# Minibinder design against an Rrf2 family transcriptional regulator

The target was an Rrf2 family transcriptional regulator from the Terrabacteria group.

Target sequence: MRLSTRGDYAVRAVLELAERPAGVPLPLHELAARAGVPEKYLEQILMRLRAARILSARRGAQGGYLLARPPEEITVGDIVRVMDGPLAPIACASKTAYESCPAWRCADAANCTLRGFWTEVRDAVADVVDHTTFADLAARASEQRAVHTLTYQI

Starting binder sequence: IKRLIRRLFNRMKNRILRQIRRHRRRGRRRGGSRRRIKRQVKRQLDFLERIVEKIFKRIPRKFTRKQAERLKRFVRSQRDRVVRRAERALDALN

Computed backbone of the complex, before any changes:
Amino acid sequence: MRLSTRGDYAVRAVLELAERPAGVPLPLHELAARAGVPEKYLEQILMRLRAARILSARRGAQGGYLLARPPEEITVGDIVRVMDGPLAPIACASKTAYESCPAWRCADAANCTLRGFWTEVRDAVADVVDHTTFADLAARASEQRAVHTLTYQI
Amino acid sequence: IKRLIRRLFNRMKNRILRQIRRHRRRGRRRGGSRRRIKRQVKRQLDFLERIVEKIFKRIPRKFTRKQAERLKRFVRSQRDRVVRRAERALDALN
Repeated sequence: MRLSTRGDYAVRAVLELAERPAGVPLPLHELAARAGVPEKYLEQILMRLRAARILSARRGAQGGYLLARPPEEITVGDIVRVMDGPLAPIACASKTAYESCPAWRCADAANCTLRGFWTEVRDAVADVVDHTTFADLAARASEQRAVHTLTYQI
Repeated sequence: IKRLIRRLFNRMKNRILRQIRRHRRRGRRRGGSRRRIKRQVKRQLDFLERIVEKIFKRIPRKFTRKQAERLKRFVRSQRDRVVRRAERALDALN
């Protein structure tokens, strides 16, 4: 399964916010610039993330966007589901948005075999994205920046 | 330089150990897989190896051969300490 453009942009935006000190909002234009996302497109993404209570917004001269929950409580899987829906490539392999084939088609051996396969794919993706928090990603990004600084000082 | 490297590797070690402890709290009751946490730790150790490689690539450009070898040995010892601590913590999940 491929992450959509909006899913990728959403992950980038949330990571930028996770790297900020707690409670410090980031204005839309600055978040767009840091994430490398067109501002108009980012606006739509942020509205969805606000509706899902991943982000909150502050008004005023020092306003902007910030995480509504601590980054250690937000997983990559949370963002992917908000932006792209269930992780399953097909509905009958979905854990959260299951849709069966027509009832009498459930006995189709070919569909049952492929459902098993796509469930395995879904589970592998879920294993990675649901166990990766934005605190983890922010820490890795900080470590990468520290290495970059070290290599120039050496 | 050694102080900065030690501090960086200690941060990485502590992050990996926190992930293992987090899994331990959730693990067996929820049907948590030891395979899952081992894969997660392996990915973190692979990231550590990439950092070691980046440090090694830069050393010859700035140091004498003796200085470079001393720093490489130090970096390897710090890496080995992180690997040993992570492996011990994974074994303790048994």

All structures and outcomes described here were computed, and none was checked by experiment.

## 1. Lys42Arg

Lys42Arg, in the binder's second helix, was predicted to be neutral relative to the starting design. The exchange kept a long, positively charged side chain, and neither version could be placed reliably on the target. The starting design was retained.

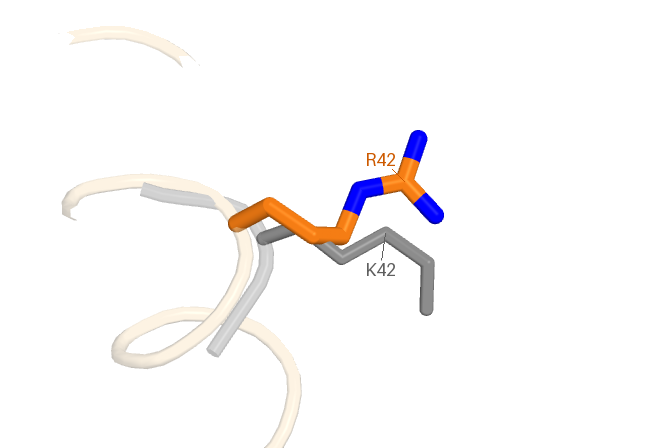
Lys42Arg, with the old side chain in gray and the new one in orange; target residues, blue in the close-ups, are too distant to appear here. The close-ups each come from a single predicted structure, whose polar contacts are dashed; only those that persist from model to model count as bonds in the text.

## 2. Lys54Leu

A deleterious effect was predicted for Lys54Leu, also in the second helix. Leucine replaced a flexible, charged side chain with a branched hydrophobic one. The binding mode remained uncertain, so no contact could account for the decline, and the change was dropped.

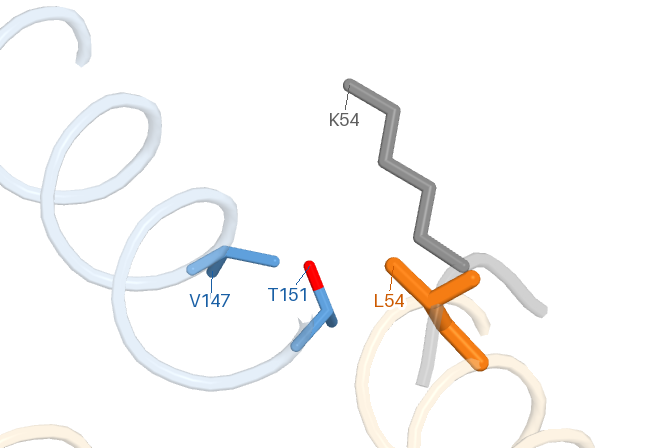
Lys54Leu, shown with target Val147 and Thr151.

## 3. Arg15Tyr

Arg15Tyr was predicted to be deleterious. It put an uncharged aromatic ring in place of a positive group in the binder's first helix. With no dependable model of either complex, the cause could not be assigned, and arginine was kept.

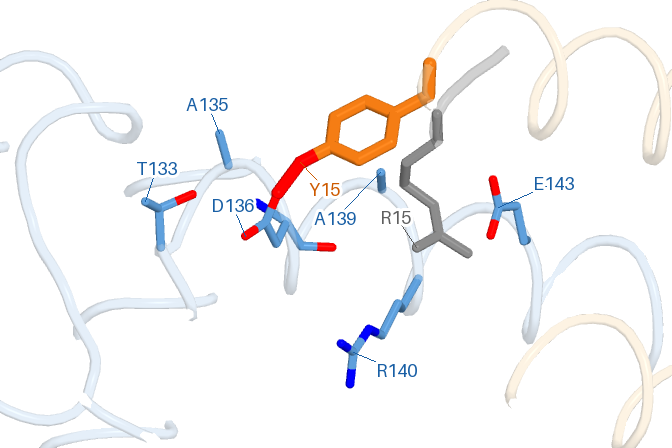
Arg15Tyr, shown with target Thr133, Ala135, Asp136, Ala139, Arg140 and Glu143.

## 4. Arg11Phe

For Arg11Phe, one turn earlier in the first helix, the prediction was deleterious. Phenylalanine lacks both the charge and the hydrogen-bond donors of arginine, but the binder's position was still too uncertain to show whether either mattered. The starting sequence remained the best design so far.

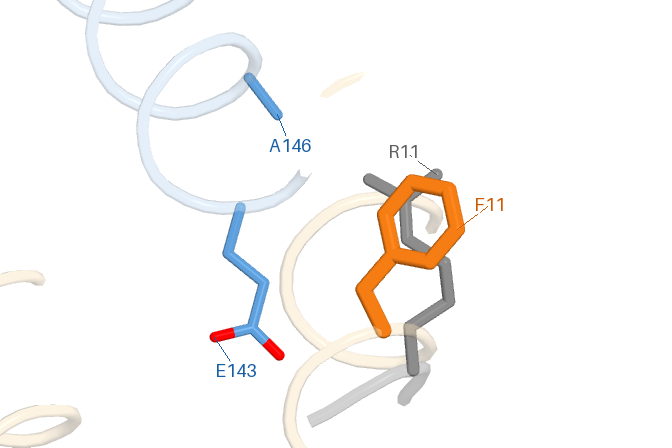
Arg11Phe, shown with target Glu143 and Ala146.

## 5. Arg58Ala

Arg58Ala, toward the end of the second helix, was predicted to be beneficial. The binder now had a well-defined position on the target, with Ala58 resting against target Thr151. Alanine favors helices and takes little room, so it may have allowed a close approach that the long, charged arginine hindered. This candidate became the best design so far.

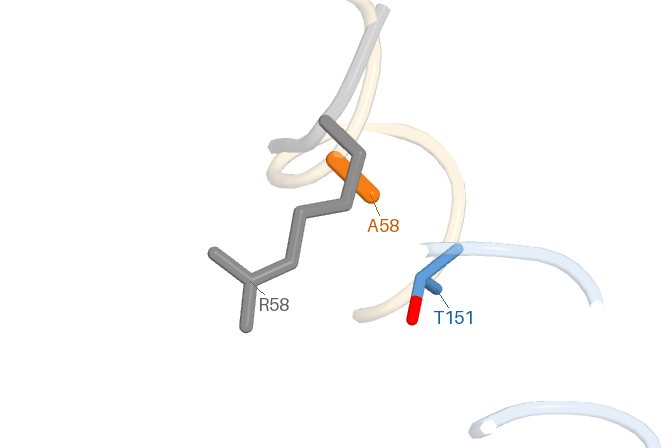
Arg58Ala, shown with target Thr151.

## 6. Arg36Ala

The predicted effect of Arg36Ala was neutral. Near the start of the second helix, Arg36 had lain against target Asp127 and His131 and formed a salt bridge with the aspartate. Alanine only grazed both residues, while binder Gln19 gained contact with target Asp136. The salt bridge appeared dispensable, or the new contact compensated for it. The change was not adopted.

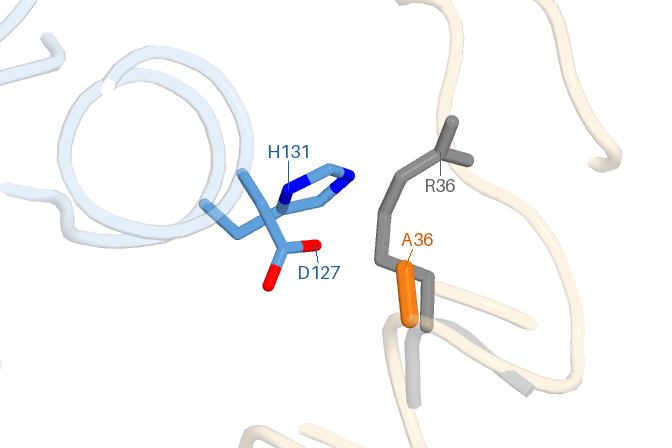
Arg36Ala, shown with target Asp127 and His131.

## 7. Gln44Glu

A beneficial effect was predicted for Gln44Glu, in the middle of the second helix. Glutamine had made only marginal contact with target Arg140, whereas the similarly sized but negative glutamate formed a salt bridge with it. Binder Arg50 also ceased to sit near Arg140, easing a possible repulsion, although binder Leu8 lost contact with target Val147. Better charge matching around Arg140 was the likely source of the gain. Glu44 was carried forward with Ala58.

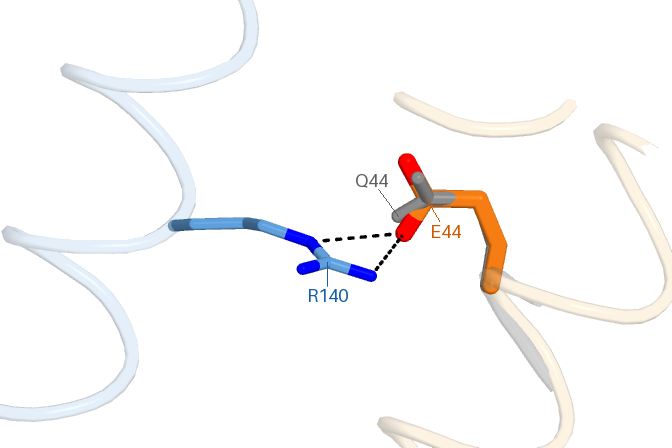
Gln44Glu, shown with target Arg140.

## 8. Arg36Ile

Arg36Ile was predicted to be neutral. Arginine had touched both Asp127 and His131 of the target, and the shorter, nonpolar isoleucine kept only the histidine contact. Elsewhere, binder Phe47 settled against target Glu143, and binder Arg43 lost its salt bridge to Asp127. These shifts may have offset each other. The best design so far kept Arg36.

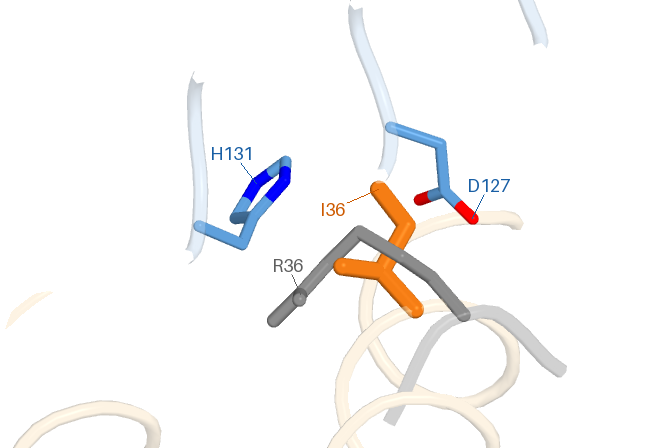
Arg36Ile, shown with target Asp127 and His131.

## 9. Leu8Phe

In the first helix, Leu8Phe was predicted to be deleterious. Leucine had contacted target Glu143, and the larger ring reached Ala146 and Val147 as well. However, binder Ile1 lost its contact with target Leu150. The added bulk may have shifted the start of the helix away from the target, so that wider local contact came at a cost. Leu8 was retained.

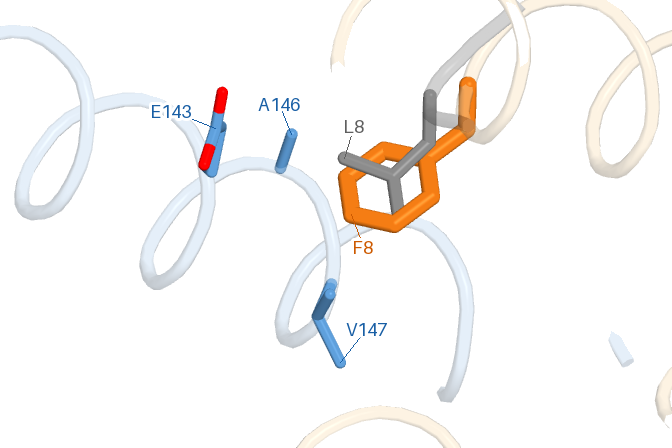
Leu8Phe, shown with target Glu143, Ala146 and Val147.

## 10. Phe63Trp

Phe63Trp, in the loop after the second helix, was predicted to be beneficial. Both aromatic residues lay against Ile154 at the target's C-terminus. The larger indole might have covered this hydrophobic side chain more fully, but the contacts did not clearly explain the gain: the only other difference was the return of binder Arg50 to the vicinity of the like-charged target Arg140. Trp63 joined Glu44 and Ala58 in the best design so far.

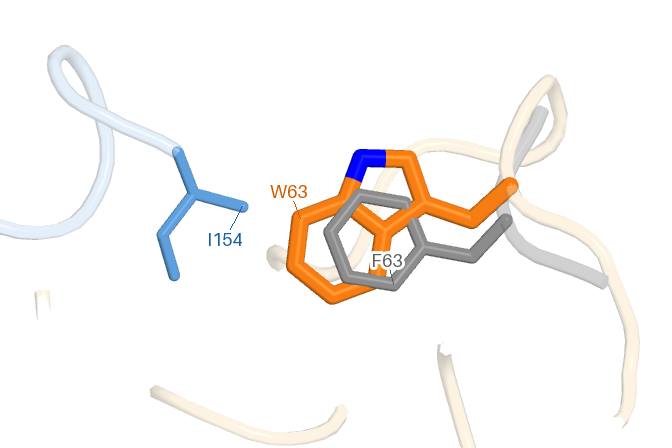
Phe63Trp, shown with target Ile154.

## 11. Trp63Leu

The prediction for Trp63Leu was neutral. Leucine made no lasting contact with the target, giving up the one that tryptophan had with Ile154. Binder Ile51 gained contact with target Gln144, binder Glu44 came near the similarly negative target Asp136, and binder Arg36 lost its salt bridge to target Asp127. Since leucine performed about as well as tryptophan, coverage of Ile154 seemed unlikely to be the whole reason for the preceding gain. Trp63 stayed.

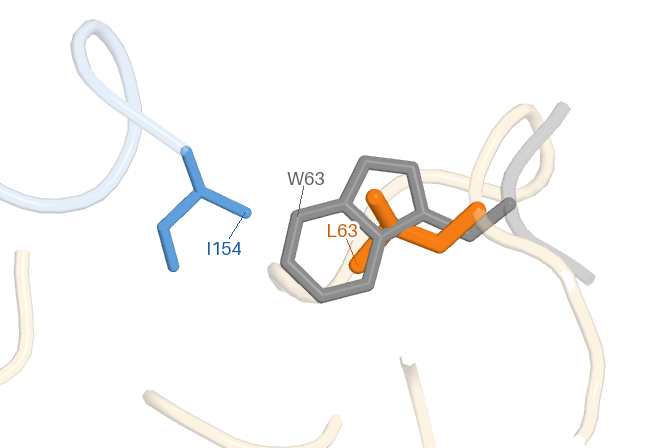
Trp63Leu, shown with target Ile154.

## 12. Gln40Arg

Gln40Arg, in the second helix, was predicted to be deleterious. Arginine preserved glutamine's hydrogen bond to the backbone of target His131 and added a salt bridge to target Asp136. One turn away, however, binder Arg43 lost its salt bridge to target Asp127. The bulky guanidinium group may have disturbed its neighbor, although the same bridge had been lost without penalty in candidate 8. The change was discarded.

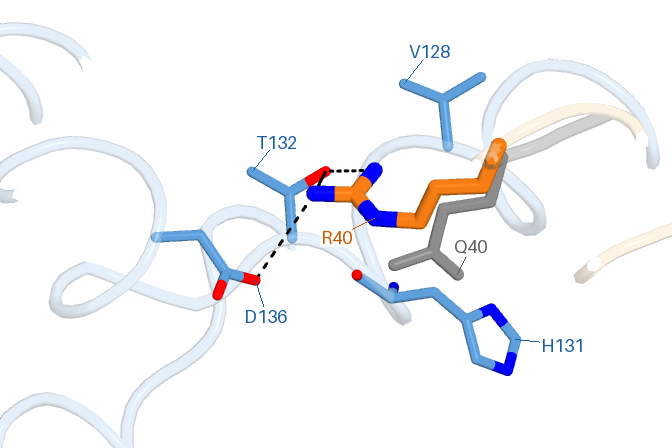
Gln40Arg, shown with target Val128, His131, Thr132 and Asp136.

## 13. Arg15Ile

A strongly deleterious effect was predicted for Arg15Ile. From the first helix, Arg15 had formed a salt bridge with target Glu143, despite lying near the positive target Arg140. With isoleucine, the binder could no longer be positioned reliably. Tyrosine had also been unfavorable here, and neither replacement can pair with a carboxylate by charge, which suggested that the salt bridge helped anchor the helix. Arg15 was kept.

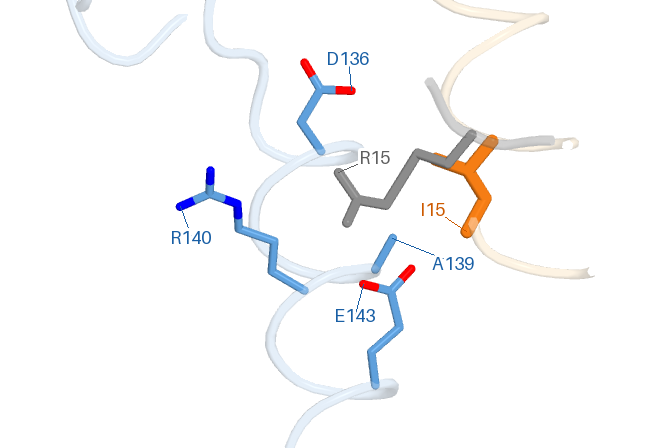
Arg15Ile, with the variant laid onto the earlier design's pose, shown with target Asp136, Ala139, Arg140 and Glu143.

## 14. Pro60Val

Pro60Val was predicted to be strongly deleterious. Pro60, in the loop just beyond the second helix, had rested against target Ile154, and the valine candidate had no well-defined binding mode. Because valine is also small and nonpolar, the loss probably involved backbone geometry: the proline ring restricts the chain and may have held the loop in a shape suited to the target. Proline was retained.

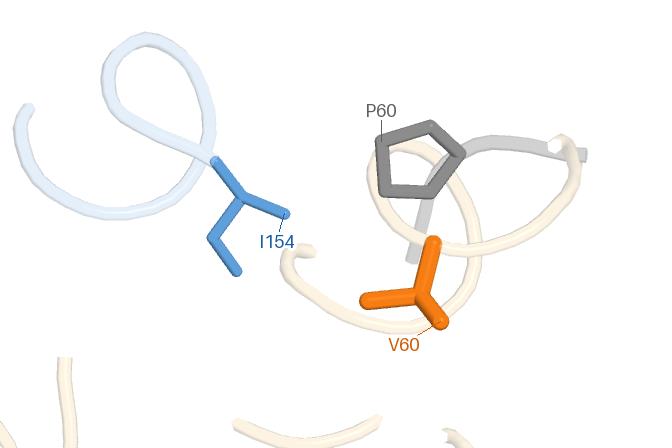
Pro60Val, with the variant laid onto the earlier design's pose, shown with target Ile154.

## 15. Arg26Lys

At the far end of the first helix, Arg26Lys was predicted to be neutral. Arginine had only brushed target His131, and lysine had no persistent contact with the target. A charge-preserving exchange at the margin of the interface presumably had little to disturb. It was not carried forward.

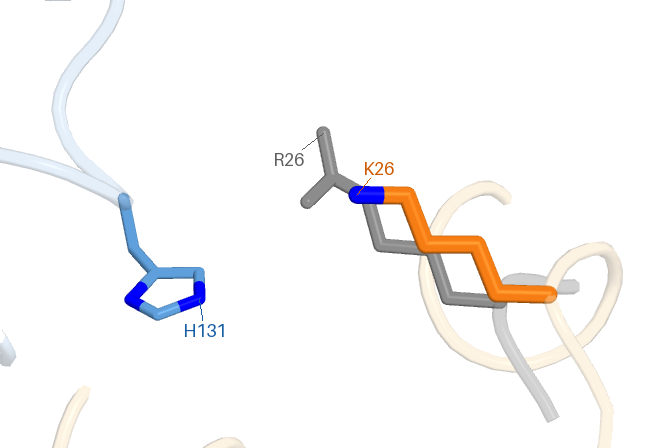
Arg26Lys, shown with target His131.

## 16. Leu4Glu

A neutral effect was predicted for Leu4Glu, near the binder's N-terminus. Leucine had been in slight contact with target Leu150 and Gln153, while glutamate lay against Leu150. At the other end of the interface, binder Arg36 lost its salt bridge to target Asp127. Tolerance of a charge in place of a hydrophobic side chain suggested that position 4 was largely exposed to solvent. The best design so far was unchanged.

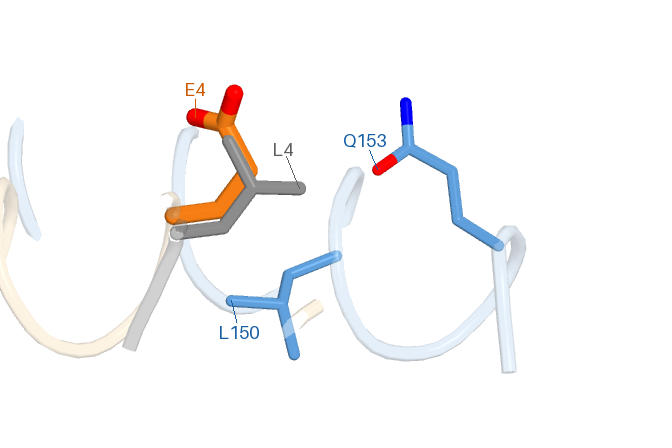
Leu4Glu, shown with target Leu150 and Gln153.

## 17. Gln40Lys

Gln40Lys was predicted to be beneficial. Lysine kept the hydrogen bond to the backbone of target His131 and formed a salt bridge with target Asp136, which lost its bridge to binder Arg22. Binder Arg43 gained contact with target Val128, and binder Glu44 came near the like-charged Asp136.

Arginine at position 40 had made the same hydrogen bond and salt bridge with the opposite outcome, so positive charge alone did not explain the gain. The slimmer lysine may have fitted better beside Arg43, which this time kept its bridge to target Asp127. Lys40 was added to the best design so far.

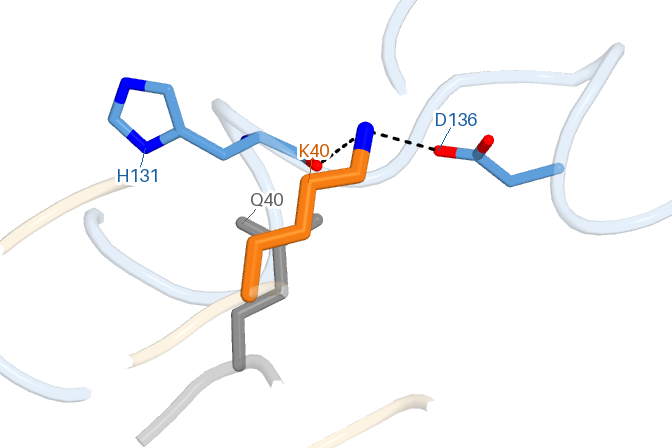
Gln40Lys, shown with target His131 and Asp136.

## 18. Arg36Ala

In the design now carrying Lys40, Arg36Ala was predicted to be neutral. Arg36 had both touched and hydrogen-bonded to target His131, and alanine kept the contact without the bond. Binder Arg39 came to lie against target Asp127, and binder Lys40 against His131. These neighbors may have made up for the shortened side chain, in keeping with the earlier tolerance at this position. Arg36 was left in place.

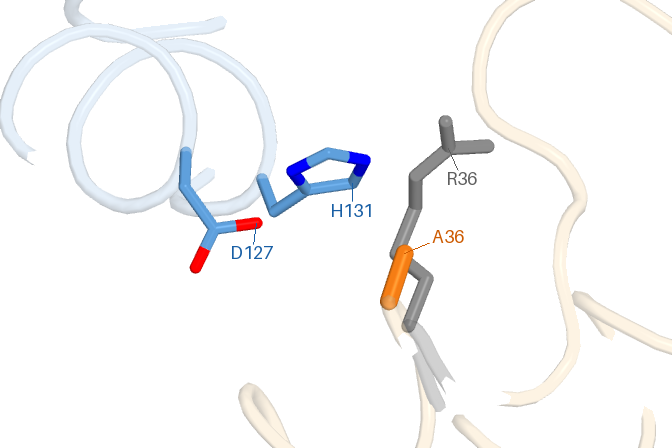
Arg36Ala, shown with target Asp127 and His131.

## Final design and the target's preferences

The best design overall was candidate 17, Gln40Lys + Gln44Glu + Arg58Ala + Phe63Trp. Its changes were together predicted to be strongly beneficial relative to the starting design, and its interface was modelled with confidence.

Final binder sequence: IKRLIRRLFNRMKNRILRQIRRHRRRGRRRGGSRRRIKRKVKRELDFLERIVEKIFKAIPRKWTRKQAERLKRFVRSQRDRVVRRAERALDALN

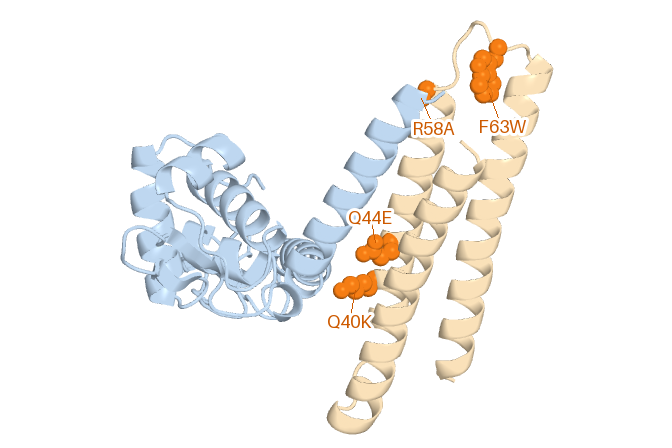
The final complex, with the target in pale blue, the binder in pale orange and the side chains that differ from the start as orange spheres.

The predictions favored a binder that matched two kinds of surface along the target's C-terminal stretch, from Asp127 to Ile154. The first was charged and called for complementary side chains. Binder Arg39 and Arg43 paired with target Asp127, Lys40 with Asp136, Glu44 with Arg140, and Arg15 with Glu143. The candidates gave direct support to arginine at position 15, lysine at 40 and glutamate at 44. Binder Lys40 and Arg11 also supplied hydrogen bonds, to the target's His131 backbone and Ser142 respectively.

The second surface, toward the target's terminus, was less polar and favored close, mainly hydrophobic contact. Binder Ile51 and Lys54 lay against target Val147, Ile1 and Ile5 against Leu150, and Ala58 against Thr151, while Ile1, Pro60 and Trp63 met Ile154. In the middle of the interface, binder Leu8, Met12 and Phe47 gathered around target Glu143. A small residue was preferred at position 58 and proline at 60. Tryptophan outperformed phenylalanine at 63, though leucine did about as well as tryptophan. Positions 4, 26 and 36 tolerated the replacements tried.

The predictions argued most strongly against isoleucine in place of Arg15 and valine in place of Pro60. They also disfavored extra bulk at position 8 and arginine at 40, as well as Arg11Phe, Arg15Tyr and Lys54Leu, although those three were assessed only before a binding mode had emerged. An added contact or salt bridge did not guarantee a predicted gain, and the favored side chains appeared to be those that suited both their target partner and their neighbors on the binder.